The binder covers a run of β-strands and adjoining loops on a bacterial lipocalin-like domain-containing protein. This surface mixes charged side chains, small hydrophobic ones and accessible backbone. The binder is a 69-residue helical miniprotein that meets it mainly through helices 1 and 3. All structures here are models, and every effect on binding is a prediction from evaluating them, not a measurement.

Target sequence: MTLAEDLIGTWRLRSRVDHLPDGSVNPEPSLGPDPLGLLIYDRAGNFAAQFMRRDRSSIEPADAASATERQRGRISSNNSTAVGGYDAYFGTYAVDESTSEVTQTLDAALTPSDVGGVVTREMHIVDQELVIRIALTTGEGVAVVRTLRWSREA

Starting binder: QKLTPRERERIELEAEARQLKRALRELKSPDSFPGGKDIKNPEAREQARENARSSLRAWLEVAEARLRQ

A model of the two together, with the target as the first chain:
């Protein structure tokens, strides 16, 4: 089964964690330690993704306004800029089977600066778990590896 | 798909190493340092880029050593 065929469906986020070189967790404040997420790839070449920090529903209105302003500061890619603890985008995707890379074009995004962006992620599906690893440097210049693990719902 | 835990660990470590290599390539030029966007001082940004490259290089060496075991 090709990656493109295996990707089609609905995926539930099980973990999104940044690790430092020594293996310890580097907290990611935009979505927190255990966010909710839903990722969909369809047969027509569309994808959709949504993420929400788990504690978003408990934020008091005054604190939510303040937290939203802080989180809406300078924004980097890959959910680091979640607006009020939420991120969402959708668009089209293409799969390169030779490299296991999935290129996603963000036709629409909650974060305005992400609209029209093109991102490429190496993706692997093993035992109905989709794993995405991204080595990146935080806005403060710290090197981390972000791992997202998704389980298939459909 | 019936992967042993060892086979799965190796696949994940190989994927990690590939991402570390990609990140190192992206950091070869100061113009392609997206992580340093919040650092306004140019000298501090360049130092952060160099520190990140050093950190990623050391990380890759550890990953590759584990793959040889």

Each trial is compared with the parent, meaning the best design up to that point.

## Trial 1

With A15F and W59Y, the modelled interaction gets stronger. In helix 1, binder Ala15 only grazes the target, whereas phenylalanine lies against target Glu122, His124, Val131, Ile132 and Arg133. In helix 3, tyrosine keeps the tryptophan's contacts with target Leu20, Pro21, Val144 and Val145, and adds hydrogen bonds to the backbone of target His19 and Leu20. Both plausibly help, but the pose also shifts and their shares cannot be separated. This variant becomes the parent.

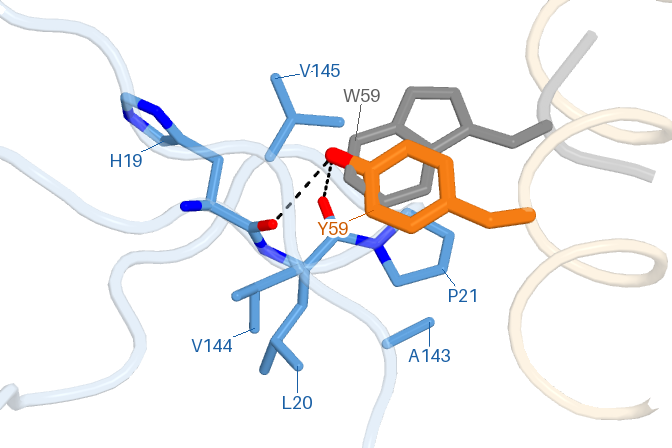
W59Y beside target His19, Leu20, Pro21 and Ala143 to Val145, with the old side chain gray, the new one orange and the target blue. Here and below, any dashes link polar atoms that lie close in one sampled model; the description keeps to bonds found in a majority of the models.

## Trial 2

F15D, E26S, G35A and V62K together are predicted to be severely damaging. Binder Asp15 forms a salt bridge with target Arg133, but gives up most of the ring's packing and puts a negative charge near target Glu122, a likely cost. Binder Lys62 trades packing against target Pro21 for a hydrogen bond to its backbone, and the pose moves.

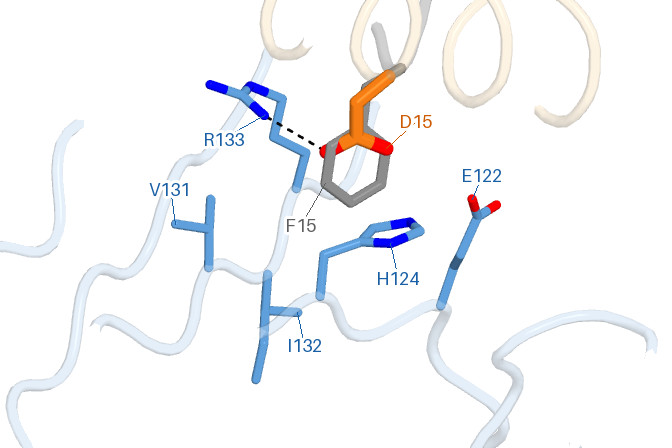
F15D with target Glu122, His124 and Val131 to Arg133.

## Trial 3

The modelled interaction gets far weaker with E12L, L20D, R22P and P34N, and no reliable pose emerges. In the parent, binder Glu12 pairs with target Arg133 and Arg149, binder Arg22 pairs with target Glu101, and binder Leu20 rests on target Ala135 and Val145. Losing those salt bridges, charging a hydrophobic contact and placing proline within helix 1 could each contribute.

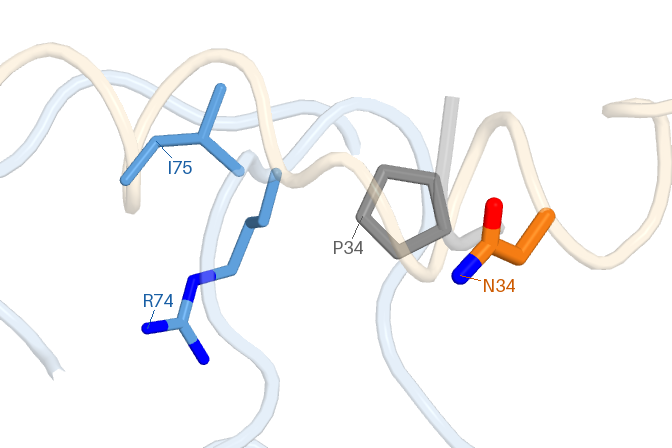
P34N overlaid on the parent's pose, near target Arg74 and Ile75.

## Trial 4

E12F, F15Q, P34I and S55A are predicted to be tolerated, leaving the parent in place. Binder Phe12 exchanges salt bridges for packing against target Val126 and Val131, while binder Glu16 takes over the pairing with target Arg133 in a shifted pose. Binder Gln15 hydrogen-bonds to the backbone of target Glu122 and Val131. These gains may offset the losses, which include binder Ser55's hydrogen bonds.

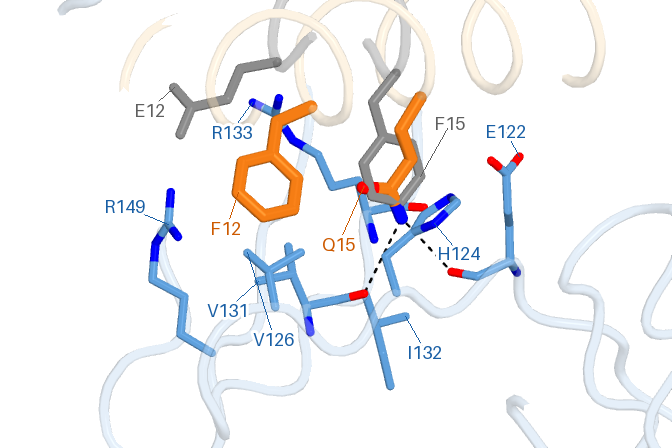
F15Q and E12F with target Glu122, His124, Val126, Val131, Arg133 and Arg149.

## Trial 5

R18Y with I39V is predicted to be highly damaging, and the binder cannot be placed with confidence. Binder Arg18 forms a salt bridge with target Glu122 in the parent, which neutral tyrosine cannot reproduce. That is the likelier cause, since binder Ile39, in a loop, only brushes target Arg72.

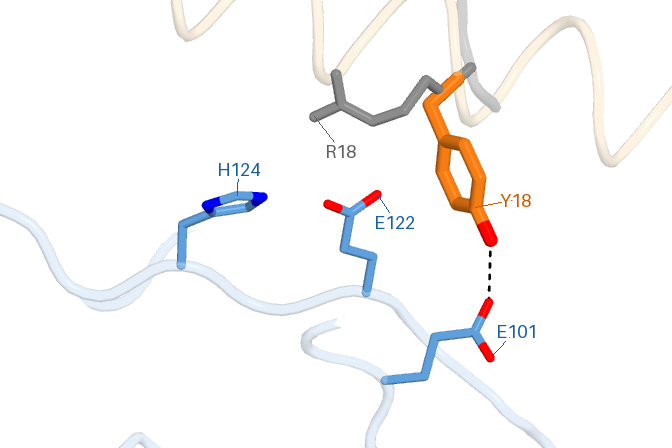
R18Y with target Glu101, Glu122 and His124.

## Trial 6

After E12K and A23S, the modelled interaction is much weaker and the pose uncertain. Lysine reverses the binder charge facing target Arg133 and Arg149, probably turning attraction into repulsion. Serine also puts a polar group where binder Ala23 meets nonpolar target Ala135.

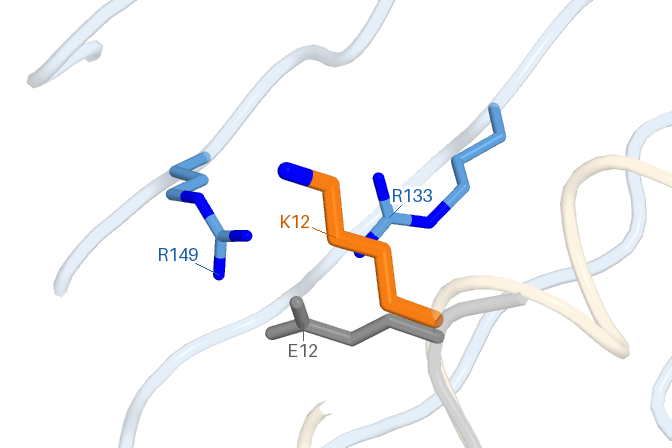
E12K superimposed on the parent's pose, beside target Arg133 and Arg149.

## Trial 7

L27F and I39G leave the modelled interaction essentially unchanged, and neither is carried forward. Binder position 27 makes no consistent contact with either side chain, and glycine at 39 loses only a marginal touch on target Arg72. That tolerance strengthens the suspicion that R18Y drives the loss in trial 5.

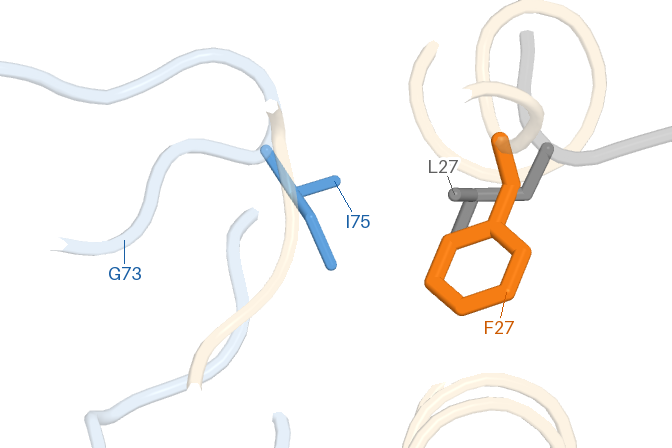
L27F near target Gly73 and Ile75.

## Trial 8

The combination of F15Y, R18I, P34M and Y59F makes the modelled interaction far weaker. Binder Phe59 retains most of the packing but, lacking a hydroxyl, loses the hydrogen bonds to the backbone of target His19 and Leu20. Binder Ile18 loses the salt bridge with target Glu122, and binder Met34 lacks proline's contact with target Ile75. Binder Tyr15 gains backbone hydrogen bonds in the altered pose, apparently too little to compensate.

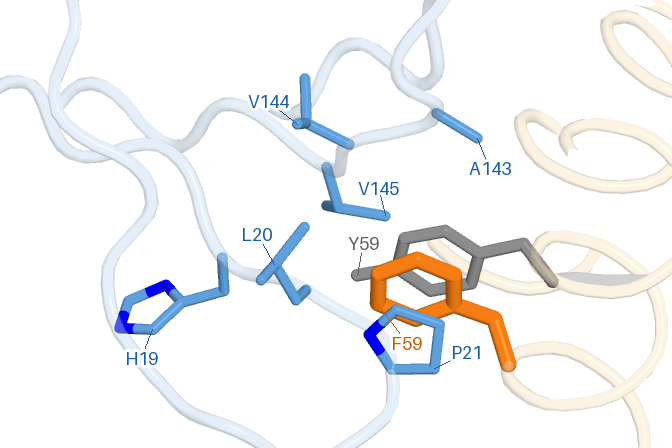
Y59F with target His19 to Pro21 and Ala143 to Val145.

## Trial 9

E26K, I39H, A52Y and Y59K are predicted to be very damaging, with no dependable pose. Lysine at binder position 59 replaces a well-seated ring with a flexible, charged chain on a largely nonpolar patch. Tyrosine may also be too bulky where binder Ala52 sits against target Thr137.

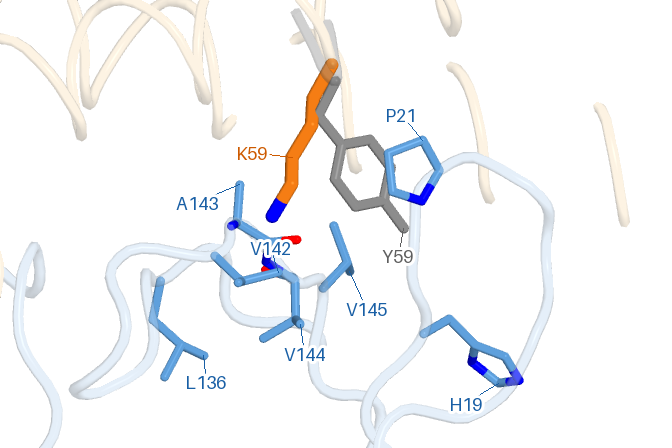
Y59K placed on the parent's pose, with target His19, Pro21, Leu136 and Val142 to Val145.

## Trial 10

With Q1F, F15W, A23I and E26Y, the modelled interaction gets weaker. Binder Trp15 meets the same target residues as phenylalanine, and binder Ile23 adds a contact with target Ile75. Meanwhile binder Pro34 loses that residue, and binder position 1 loses a backbone hydrogen bond with target Asp127. These small changes do not clearly explain the decline.

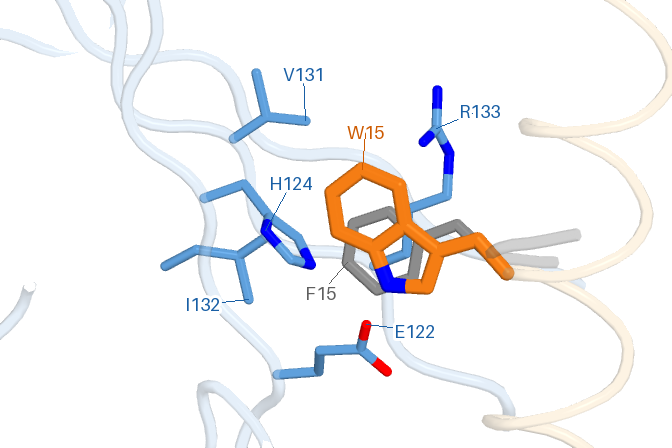
F15W with target Glu122, His124 and Val131 to Arg133.

## Trial 11

Q1R, F15A, P30S and A52K weaken the modelled interaction sharply, leaving the placement unresolved. Alanine removes the ring that binder position 15 lays across the target's strands. The starting design has alanine there and still adopts a pose, however, so other changes probably matter too, perhaps the long, charged binder Lys52 beside target Thr137.

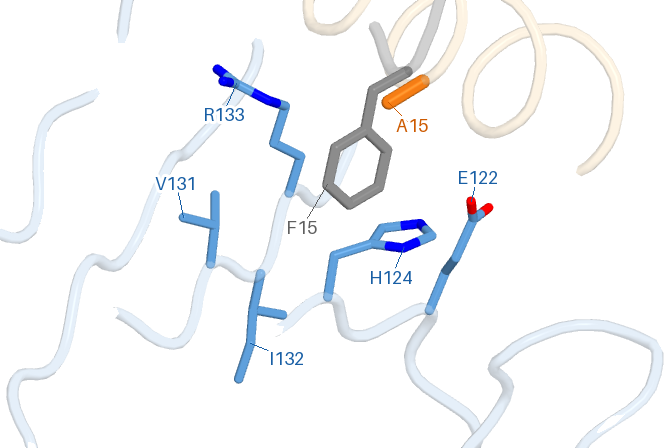
F15A overlaid on the parent's pose, with target Glu122, His124 and Val131 to Arg133.

## Trial 12

E16I, P34A, A52Q and S54A are predicted to be advantageous, and all pass into the new parent. Binder Ala52 simply rests against target Thr137. Glutamine hydrogen-bonds to that residue and to the backbone of target Gly73, and also contacts target Gly141, making it the most evident candidate for the gain. Binder Ile16 keeps the contact with target Val145, now with a better-matched hydrophobic side chain. Binder Ala34 gives up target Ile75, and position 54 stays out of steady contact.

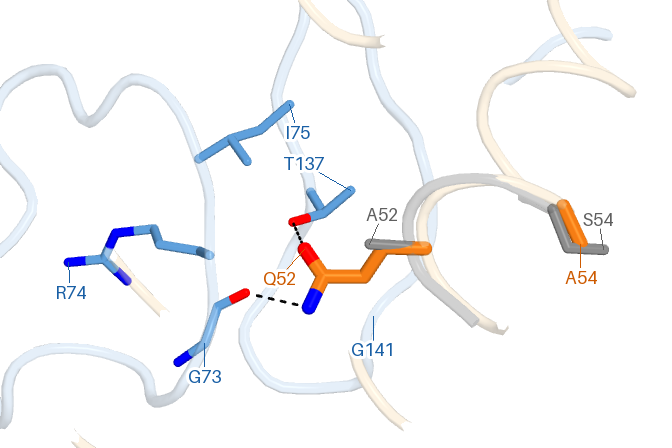
A52Q and S54A with target Gly73 to Ile75, Thr137 and Gly141.

## Trial 13

The modelled interaction gets much weaker under L20W, A23L, E26Y and Y59I. Of tyrosine's contacts, binder Ile59 keeps only target Pro21, and binder Trp20 loses target Ala135. Binder Leu23 and Tyr26 gain packing, but the pose shifts and binder Gln52 leaves target Thr137. Added bulk on helix 1 seems a poor exchange for the anchoring of helix 3.

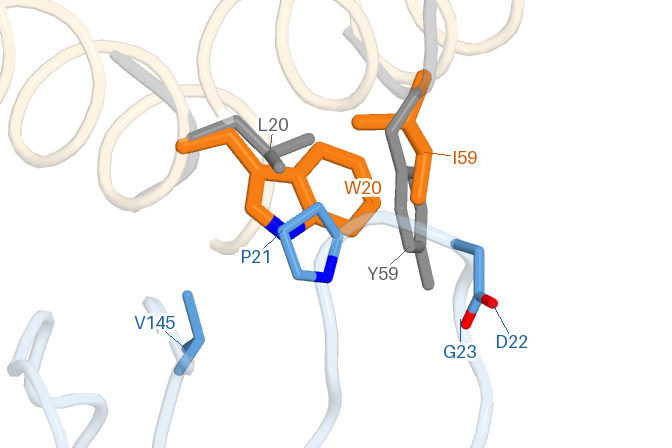
Y59I and L20W, with the parent laid onto the new pose, near target Pro21, Asp22, Gly23 and Val145.

## Trial 14

I11F and S32K are predicted to be tolerated, so the parent stands. Binder Phe11 reaches target His124, which isoleucine does not steadily touch, while loop position 32 remains free of regular contact. Extra packing at this edge brings no evident benefit.

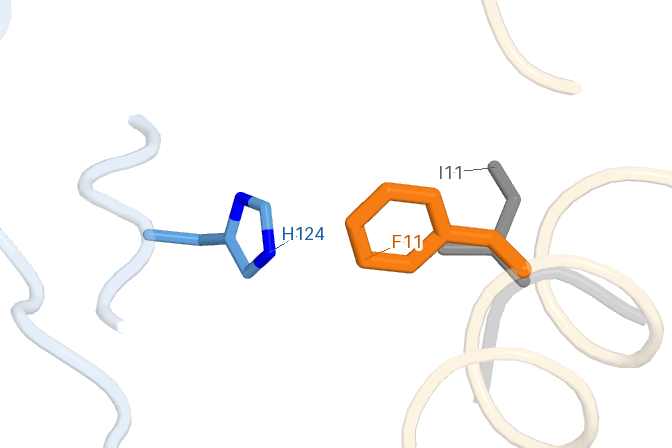
I11F beside target His124.

## Trial 15

E12T, I39T, S55W and L56D are predicted to be strongly damaging, and the model settles on no trustworthy pose. Tryptophan may crowd the spot where binder Ser55 hydrogen-bonds to the backbone of target Ala143. Aspartate puts a charge where binder Leu56 lies against target Thr137 and Ala143, and binder Thr12 cannot form the salt bridge with target Arg133.

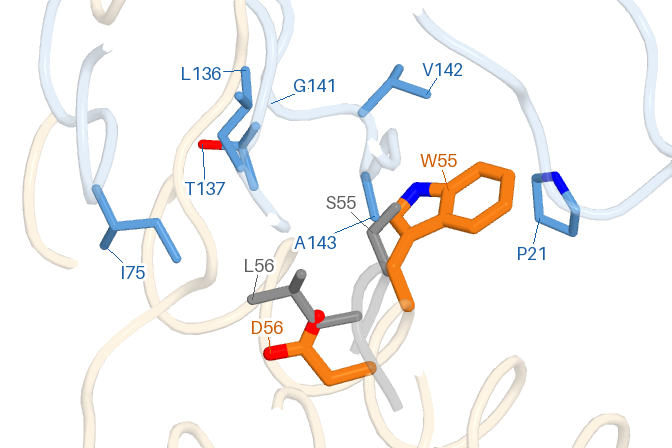
S55W and L56D superimposed on the parent's pose, with target Pro21, Ile75, Leu136, Thr137 and Gly141 to Ala143.

## Trial 16

L24I with S32K makes no appreciable difference to the modelled interaction, and the parent is kept. Neither binder position holds a steady contact before or after. Binder Ser55 merely moves its hydrogen bond from the backbone of target Ala143 to that of Gly141.

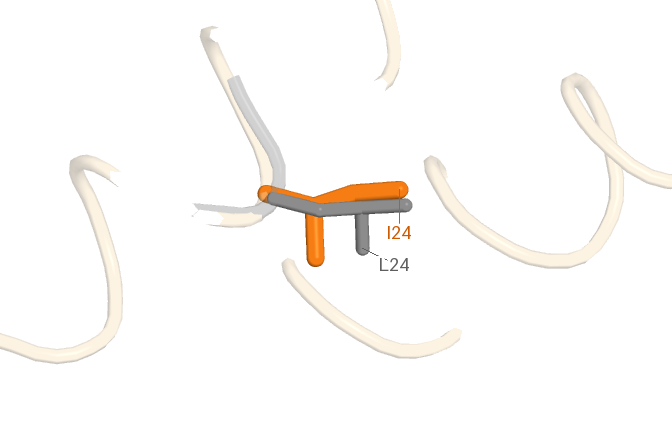
L24I, with no target residue close enough to be drawn.

## Trial 17

L27N, F33L, Q52R and Y59W make the modelled interaction weaker. Binder Trp59 keeps most of the packing but loses the hydrogen bonds to the backbone of target His19 and Leu20, consistent with tyrosine helping in trial 1. Binder Arg52 holds target Thr137 but swaps the backbone of target Gly73 for that of Thr138 and Gly139. Binder Asn27 also loses the contact that leucine makes with target Ile75 in this parent.

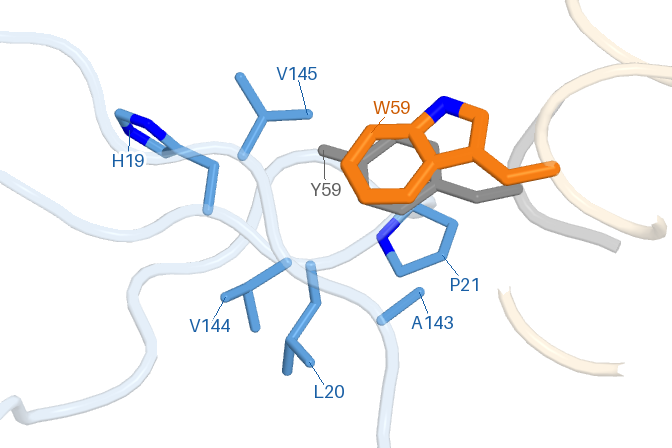
Y59W with target His19 to Pro21 and Ala143 to Val145.

## Trial 18

With E12R, F15E, L20N and E26M, the modelled interaction is far weaker and no credible pose remains. Judging from the parent, binder Arg12 would face target Arg133 and binder Glu15 would lie near target Glu122, both pairings of like charges. Binder Asn20 also puts a polar group against target Ala135 and Val145.

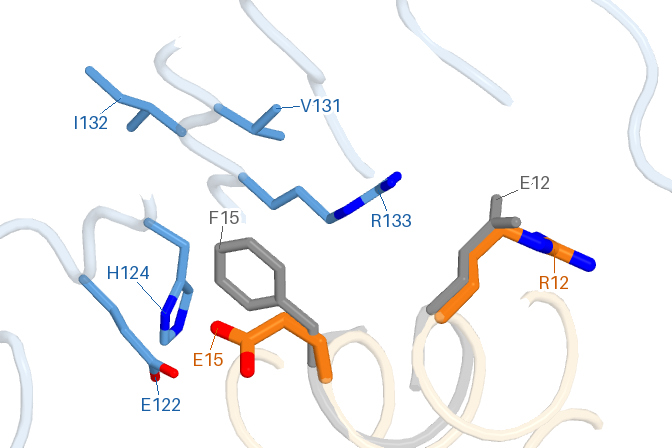
F15E and E12R placed on the parent's pose, with target Glu122, His124 and Val131 to Arg133.

## What the predictions favor

The best design comes from trial 12 and carries A15F, E16I, P34A, A52Q, S54A and W59Y. Its modelled interaction is far stronger than the starting design's, and its interface is confidently predicted.

Final binder: QKLTPRERERIELEFIARQLKRALRELKSPDSFAGGKDIKNPEAREQARENQRASLRAYLEVAEARLRQ

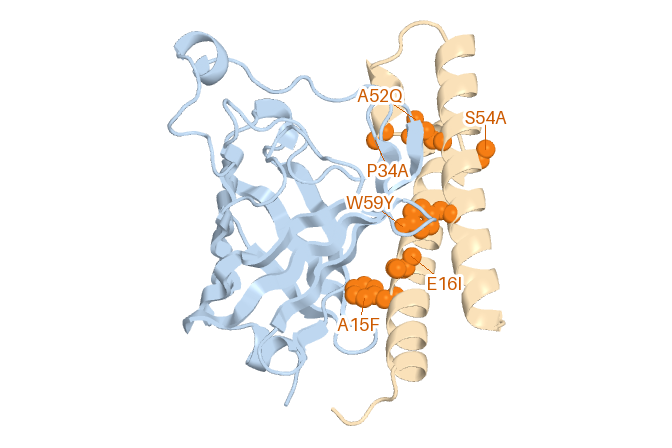
The final complex, with the target pale blue, the binder pale orange and the side chains that differ from the start as orange spheres.

Because substitutions arrive in groups, single-position preferences are inferences. On binder helix 1, the predictions favor phenylalanine at 15 over target His124 and Arg133, although glutamine is tolerated in one combination. They favor hydrophobic side chains at 16 and 20 against target Val145, and a small one at 23 against target Ala135. Binder Arg18 and Arg22 complement target Glu122 and Glu101, while target Arg133 suits an acidic partner, normally binder Glu12.

On binder helix 3, they favor tyrosine at 59, whose ring covers the patch around target Pro21 and Val144 while its hydroxyl reaches nearby backbone. Glutamine at 52 links target Gly73 and Thr137, a small residue suits 55, and leucine suits 56 beside target Ala143.

The changes to avoid are positive charge at binder position 12, negative charge at 15, polar or charged groups at 20 and 56, and loss of Arg18 or Tyr59. Extra bulk alone offers no predicted gain: the modelled interface favors complementary charges and side chains that combine close packing with hydrogen bonds to the target's backbone.